Antibody mutations against a clostridial DUF5071 protein

A loop tryptophan, accompanied by other aromatic rings and a scatter of charged side chains, marks the site this antibody Fv faces on a DUF5071 domain-containing protein from Clostridia. Every structure and binding effect here is computed rather than measured.

Target sequence: MTSLRDLIPKHKFDNSTIDQLCKLIDNEIEPIIFDLLKWLQDYNWPIAKDILPVVVLHQSIAMPHILTILQGNDIMWKYWVIKLMIPYLIYPNKQLVKSELERLSSLEIINEDIREIVNLSKDSLHFTIPDKHN

Starting antibody: VH: QVQLQQPGAELVKPGASVKLSCKASGYTFTSSDLNWVKQRPGQGLEWIGNIHPYLDITNYNERFKSKATLTVDTSSSTAYMQLSSLTSDDSAVYYCARELFFPVPKFYWGQGTLVTVSA VL: EIVMTQAAPSVPVTPGESVSISCRSSKSLLHSDGYSYLYWFLQRPGQSPQLLIYRGSNRASGVPDRFSGSGSGTAFTLRISRVEAEDVGVYYCLQDLELPYTFGAGTKLELK

Predicted structure:
């Protein structure tokens, strides 16, 4: 087996390691899960489409990093994480991001980028509402 | 708004080195790669390389691998390109540029730095 | 390395005419995600390049609808209907499918 860090994609079209990444369990992939999340910074990157299912599958170990991203200063990264991952989180993990979505939805709109994140965060709060039918 | 700020000009002697800067503002510097492009006077565009500050990945066009060195200073949101062993062939405008996909692709260019290599 | 060829170094045009600018690649730019990784830029005199078309056929934000991109695989066309004086400049295609990224040599649009 190659080094775990060799499985991190090396450029925006590098899907050569995706099959191997898909075979890892949580504790095997945990040391590189944050590096995989960095490939969601710009969904214009084709590799991001291959990485997304991997990080969603391992959401339990990705959650601390997702919260760090939502609390940080990278507006593009926040946008794509919210848009692409939040809908696919299991309900307990959706609850972990609820307060950050509330905070982001309340930001003062001072430019177009902030407007995009505010609107997306407001829309995404619907995913945090409990399913009353069960 | 996204801006890539570059000095307007650099005058340098043959054989010397120059370090060109590209200061980013209006976005998080570490979120995507930054490209460098050369344009000699009256000629076309040539990709030099790129650097992704957060993924620690640098890619070079083979033709520039011994000429250019790309670095970043994340604390100042500034990318640098050092050009070594300057000759008259290095006289050109050098652009930094980046693509952002938010929510549709946008492409931002610095205003370019004119490097003049004069004996 | 993918070679990008713009066969015409310049195209003279009268305002109001329509023109097409061609770009060919030495390898297919079509990715398995269904997009062709081909971009068109305009560089007006004394200015930095500006994005016109991304992924072969998609107009960038703020670009007039008289600009359109078409083509797939190895052959691409930028069409400008009803050319205006502000459209003067050099048009470049770029591929970013494979490293190193490569530009075409450019096609200069000149008013007659």

H: and L: mark the antibody's heavy and light chains, and unprefixed residues belong to the target. Numbering is sequential along each chain. Each step mutates the working design, the best so far, and is judged against it.

Q: What does H:T28D + H:Y54G do to the starting antibody?

A: The pair is expected to hurt and is dropped. Beforehand, H:Thr28 rests against Asp74, while H:Tyr54 touches Phe34, Lys38 and Trp77 and makes a backbone hydrogen bond to Lys38. Glycine might loosen CDR-H2, but the mutant has no reliable pose, and neither mutation can be blamed alone.

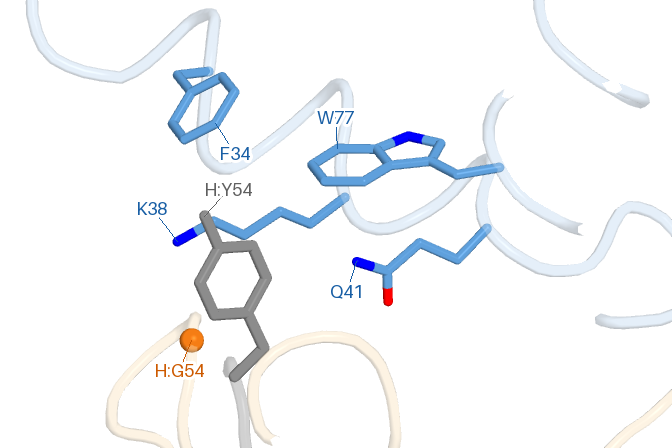
H:Y54G beside Phe34, Lys38 and Trp77, with the old side chain gray, the new orange and target residues blue. Only one of the repeated predictions is pictured each time, with dashes for its possible hydrogen bonds; the description keeps to bonds found in a majority of the models.

Q: How does H:P103I + L:Y37F + L:R55K fare?

A: This variant is predicted to bind worse and is set aside. In the working design, H:Pro103 meets Glu116, L:Tyr37 lies against Phe13 and Pro46, and L:Arg55 hydrogen-bonds to Asn44's side chain and backbone. The new contacts are uncertain, though losing proline's rigidity or arginine's branched hydrogen-bond donor could matter.

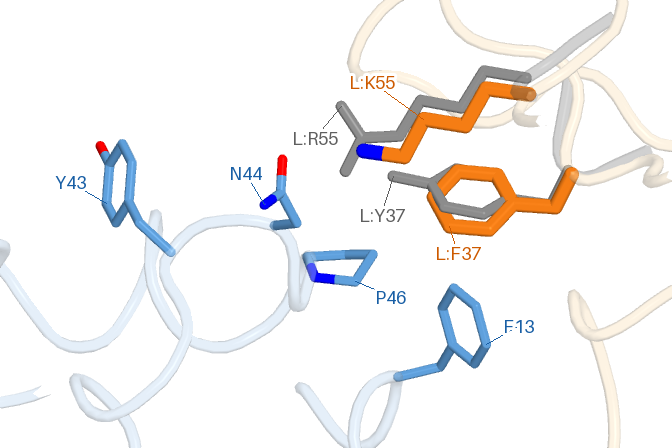
L:Y37F + L:R55K near Phe13, Asn44 and Pro46.

Q: What follows from H:F102Y + L:Y37F?

A: Predicted binding worsens, so neither is kept. H:Phe102 originally sits among Ile75, Met76, Tyr79, Asp113 and Glu116, and L:Tyr37 against Phe13 and Pro46. One ring gains a hydroxyl and the other loses one, but without a dependable model the cause stays open.

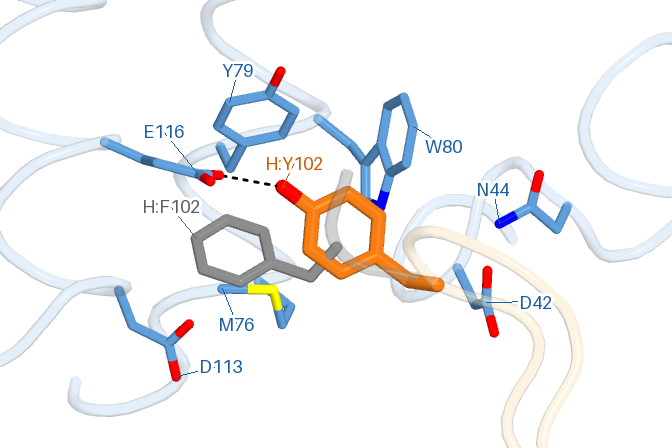
H:F102Y with Met76, Tyr79, Asp113 and Glu116.

Q: Does H:T28D + H:L100S + H:F101S help or hurt?

A: It is expected to hurt and is discarded. The original residues contact Asp74 (H:Thr28), Met76 (H:Leu100), and Asn44 and Trp80 (H:Phe101). The serines strip nonpolar surface from CDR-H3, a possible cost, though the mutant cannot be placed with confidence.

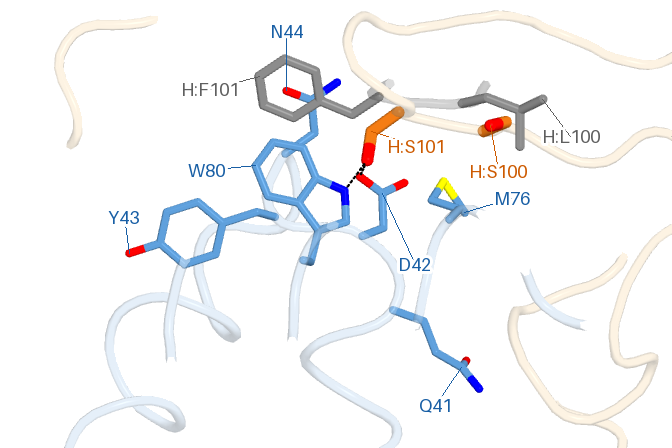
H:L100S + H:F101S near Asn44, Met76 and Trp80.

Q: What about H:T28L + H:S32G + L:R55L?

A: The trio is predicted to bind worse, leaving the working design unchanged. H:Thr28 starts against Asp74, and H:Ser32 grazes Trp45. Leucine cannot reproduce the hydrogen bonds from L:Arg55 to Asn44, which may outweigh removing a positive charge near Lys49, but no trustworthy pose confirms this.

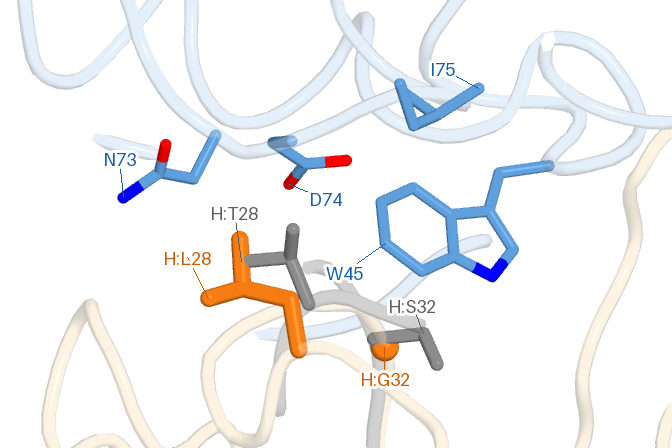
H:T28L + H:S32G with Trp45, Asn73 and Asp74.

Q: How does L:H31W compare?

A: It is predicted to bind better and becomes the working design. Histidine and tryptophan both lie against Phe13 and Pro46 from this CDR-L1 position. Since the partners are unchanged, the larger indole ring probably covers their nonpolar surfaces more fully.

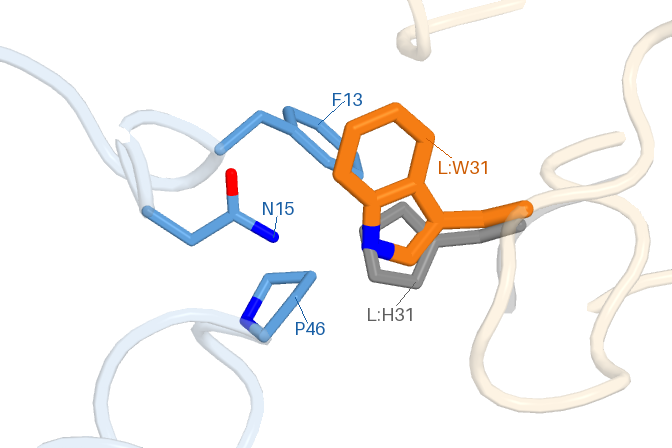
L:H31W beside Phe13, Asn15 and Pro46.

Q: What is the effect of H:T28M + H:L100A?

A: The combination is expected to hurt and is not retained. H:Met28 reaches Asn73 and Asp74, where threonine only brushes Ile75. H:Ala100, however, merely skims Asp42 and Met76, and H:Glu99 loses its hydrogen bond to Asn44. Giving up leucine's fit against Met76 is a plausible cost.

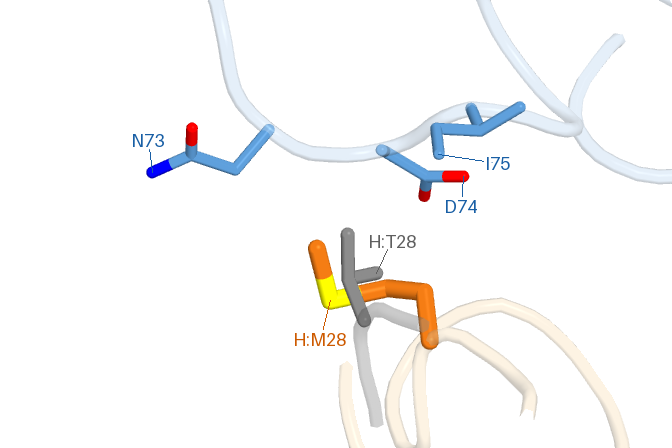
H:T28M near Asn73, Asp74 and Ile75.

Q: Where does H:S31G + L:L97D lead?

A: The variant is predicted to bind far worse and is dropped. H:Ser31 has only glancing contacts, including Gln41 and Asp74, while L:Leu97 leans on Phe13. A carboxylate may suit that ring poorly, and glycine may loosen CDR-H1, but the mutant's placement is unresolved.

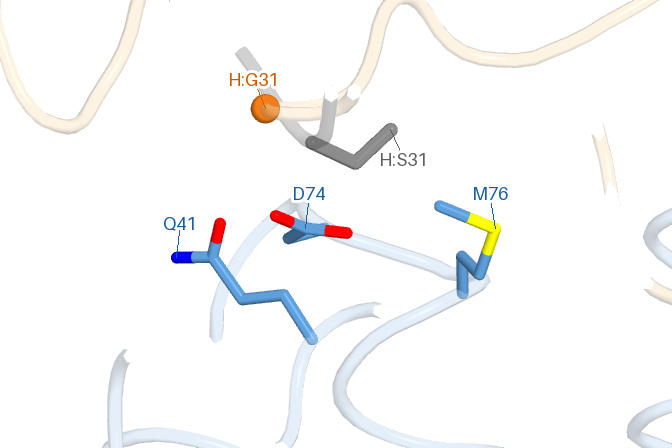
H:S31G with Gln41, Asp74 and Met76.

Q: What happens with H:T28Q + H:L55F?

A: These mutations are expected to hurt badly, and neither stays. H:Thr28 hardly reaches Ile75, whereas H:Leu55 nestles against Lys38, Trp39 and Trp45. A rigid phenyl ring may not fit there, although no reliable structure shows a clash.

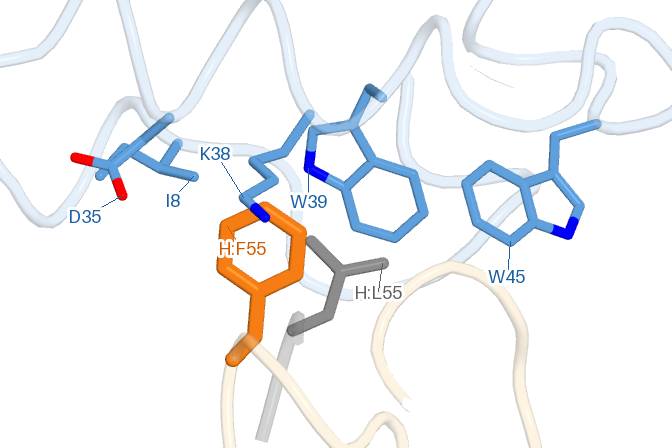
H:L55F among Lys38, Trp39 and Trp45.

Q: How does H:L100S do alone?

A: It is predicted to bind worse, so leucine remains. Serine still touches Met76, and H:Thr28 even gains a hydrogen bond to the Asn73 backbone. A small polar side chain is probably a poorer partner than leucine for the greasy methionine.

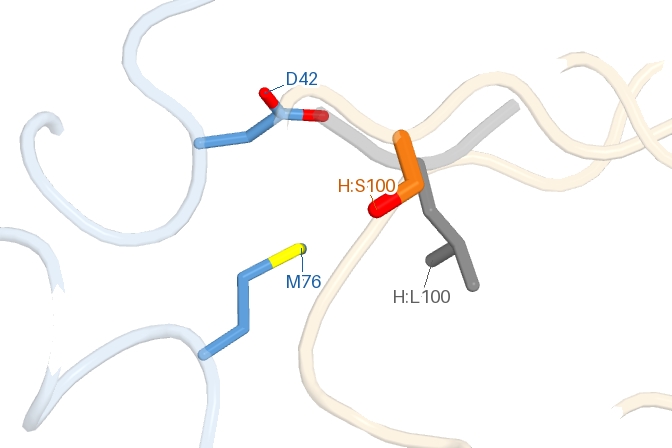
H:L100S beside Asp42 and Met76.

Q: What comes of H:S31G + H:F102Y?

A: The pair is expected to hurt and is set aside. H:Gly31, like serine, makes only light contact. H:Tyr102 keeps Met76, gains Trp80 and hydrogen-bonds to Glu116, but leaves Ile75, Tyr79 and Asp113. Elsewhere, H:Glu99 trades its Asn44 bond for a Lys12 salt bridge, H:Leu100 loses Met76, and H:Phe101 loses its backbone bond to Trp80. Accommodating the hydroxyl may displace the loop.

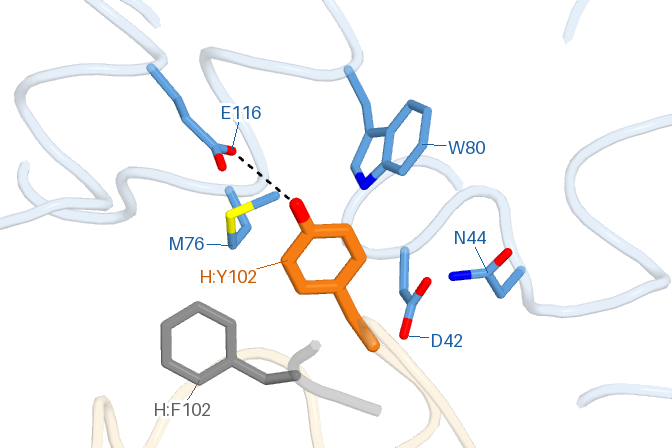
H:F102Y near Met76, Trp80 and Glu116, with the old binder overlaid on the new pose.

Q: How does H:F101S do alone?

A: Predicted binding is about the same, and the working design stands. H:Phe101 contacts Tyr43, Asn44 and Trp80, with a backbone hydrogen bond to Trp80. Serine stays against Asn44 and hydrogen-bonds to it and to Asp42, so polar bonds appear to compensate for the missing ring.

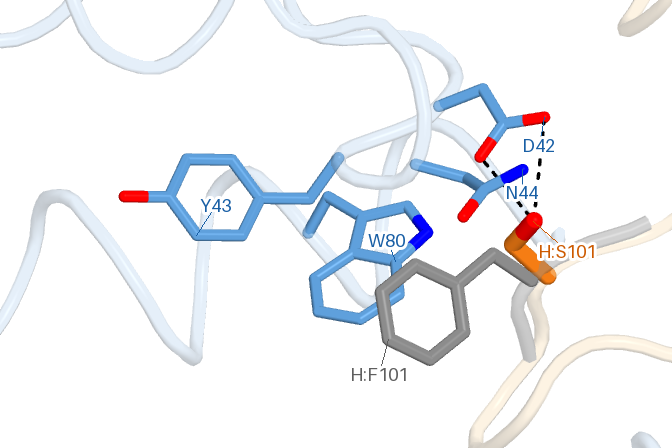
H:F101S with Asp42, Tyr43, Asn44 and Trp80.

Q: What does H:S32N + H:F101S do?

A: This pair is predicted to bind better and is carried forward. H:Ser101 hydrogen-bonds to Asp42, touches Asn44 and preserves the backbone bond to Trp80, which H:Phe102 now also contacts. H:Asn32 grazes Met76 instead of Asp42 and Trp45. Meanwhile, L:Arg55 loses its bond to the Asn44 backbone, and H:Glu99 nears the like-charged Asp42. Because H:F101S alone is neutral, asparagine seems to tip the balance, though its faint contact does not explain how.

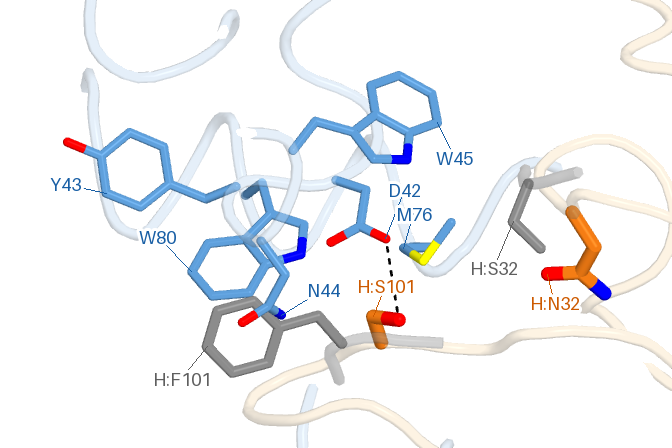
H:S32N + H:F101S near Asp42, Asn44, Met76 and Trp80.

Q: How does H:T28D + H:F102L + L:L97R fare?

A: The set is expected to help and joins the working design. H:Asp28 meets Asn73, where threonine meets Ile75. H:Leu102 retains Ile75, Tyr79, Asp113 and Glu116 but releases Met76 and Trp80, and L:Arg97 keeps the Phe13 contact. H:Pro103 now reaches Trp80, and new hydrogen bonds link H:Ser101 to Asn44 and H:Tyr108 to Asp113. The smaller leucine may let CDR-H3 settle, but no mutation earns individual credit.

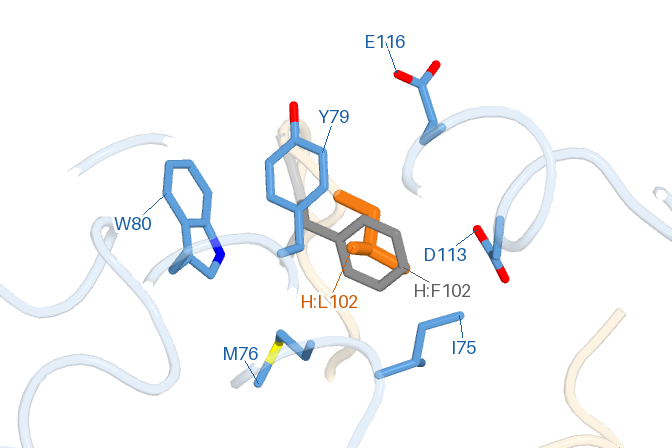
H:F102L among Ile75, Tyr79, Asp113 and Glu116.

Q: Does H:S31I + H:Y54S help or hurt?

A: It is expected to help, and both mutations are kept. H:Ser54 gives up tyrosine's contact with Trp77, holds the backbone bond to Lys38 and adds a hydrogen bond to Gln41. H:Ile31 has no stable contact, whereas serine touches Gln41 and hydrogen-bonds to Asp74. Elsewhere, H:Asp28 gains Ile75 and L:Arg55 nears Lys49. The new Gln41 bond may contribute, but these contacts only partly explain the result.

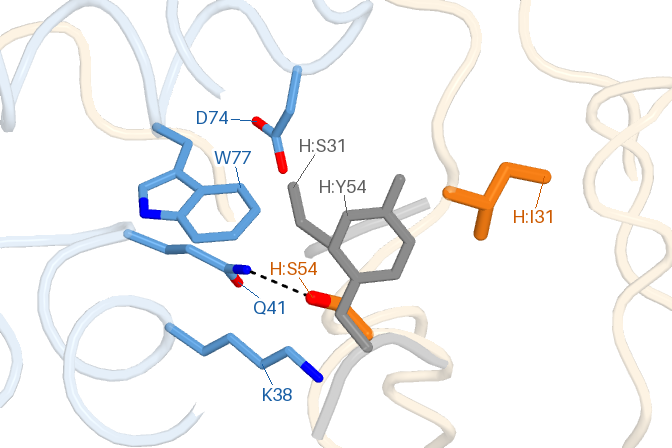
H:S31I + H:Y54S with Lys38, Gln41, Asp74 and Trp77.

Q: What is the effect of H:L55I + L:D33F?

A: The variant is predicted to bind far worse and is discarded. H:Leu55 fits against Lys38, Trp39 and Trp45, while L:Asp33 only brushes Pro46. Isoleucine's branching near the backbone or phenylalanine's bulk could disturb the fit, but the new pose is too uncertain to tell.

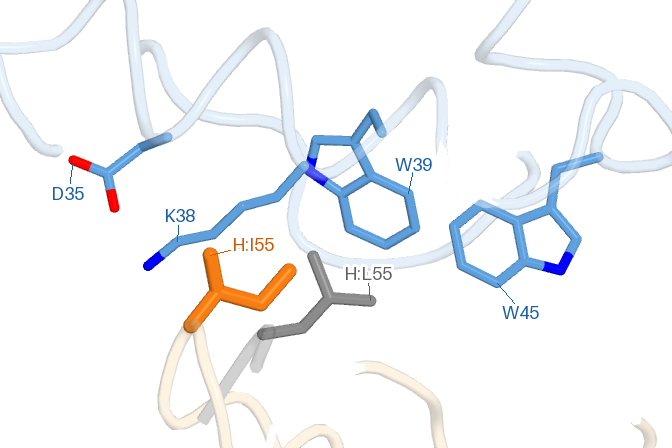
H:L55I beside Lys38, Trp39 and Trp45.

The best design overall carries H:T28D + H:S31I + H:S32N + H:Y54S + H:F101S + H:F102L + L:H31W + L:L97R. It is predicted to bind far better than the start, with a confidently modelled interface.

Final antibody: VH: QVQLQQPGAELVKPGASVKLSCKASGYDFTINDLNWVKQRPGQGLEWIGNIHPSLDITNYNERFKSKATLTVDTSSSTAYMQLSSLTSDDSAVYYCARELSLPVPKFYWGQGTLVTVSA VL: EIVMTQAAPSVPVTPGESVSISCRSSKSLLWSDGYSYLYWFLQRPGQSPQLLIYRGSNRASGVPDRFSGSGSGTAFTLRISRVEAEDVGVYYCLQDRELPYTFGAGTKLELK

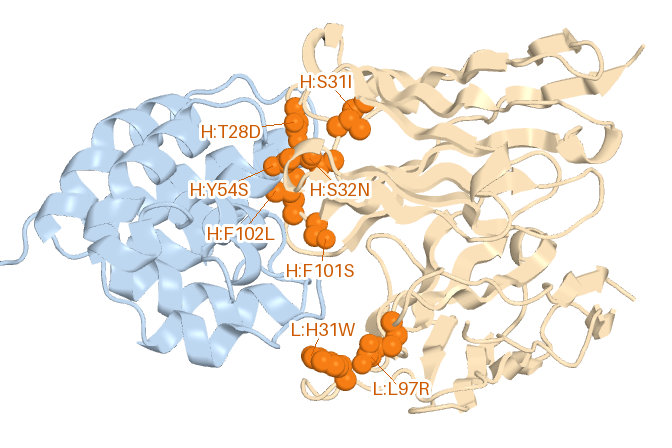
The whole final complex, with the target pale blue, the binder pale orange and side chains that differ from the start as orange spheres.

The predictions favor a large aromatic at L:31, alongside L:Tyr37, over Phe13 and Pro46. They favor leucine at H:100 against Met76 and, less directly, at H:55 against Lys38, Trp39 and Trp45. In combination with other mutations, they also favor serine at H:54 for Gln41, serine at H:101 for Asp42 and Asn44, leucine at H:102 beside Tyr79, and asparagine at H:32, which hydrogen-bonds to Asp74 in the final model. Supporting these are L:Arg55's bond to Asn44 and salt bridges from L:Asp96 to Lys12 and H:Lys106 to Asp113.

The clearest change to avoid is shrinking H:Leu100. Replacing H:Leu55, L:Tyr37 or L:Arg55, adding glycines to the heavy-chain loops, and placing tyrosine at H:102 or aspartate at L:97 also accompany worse predicted binding, though none is tested alone.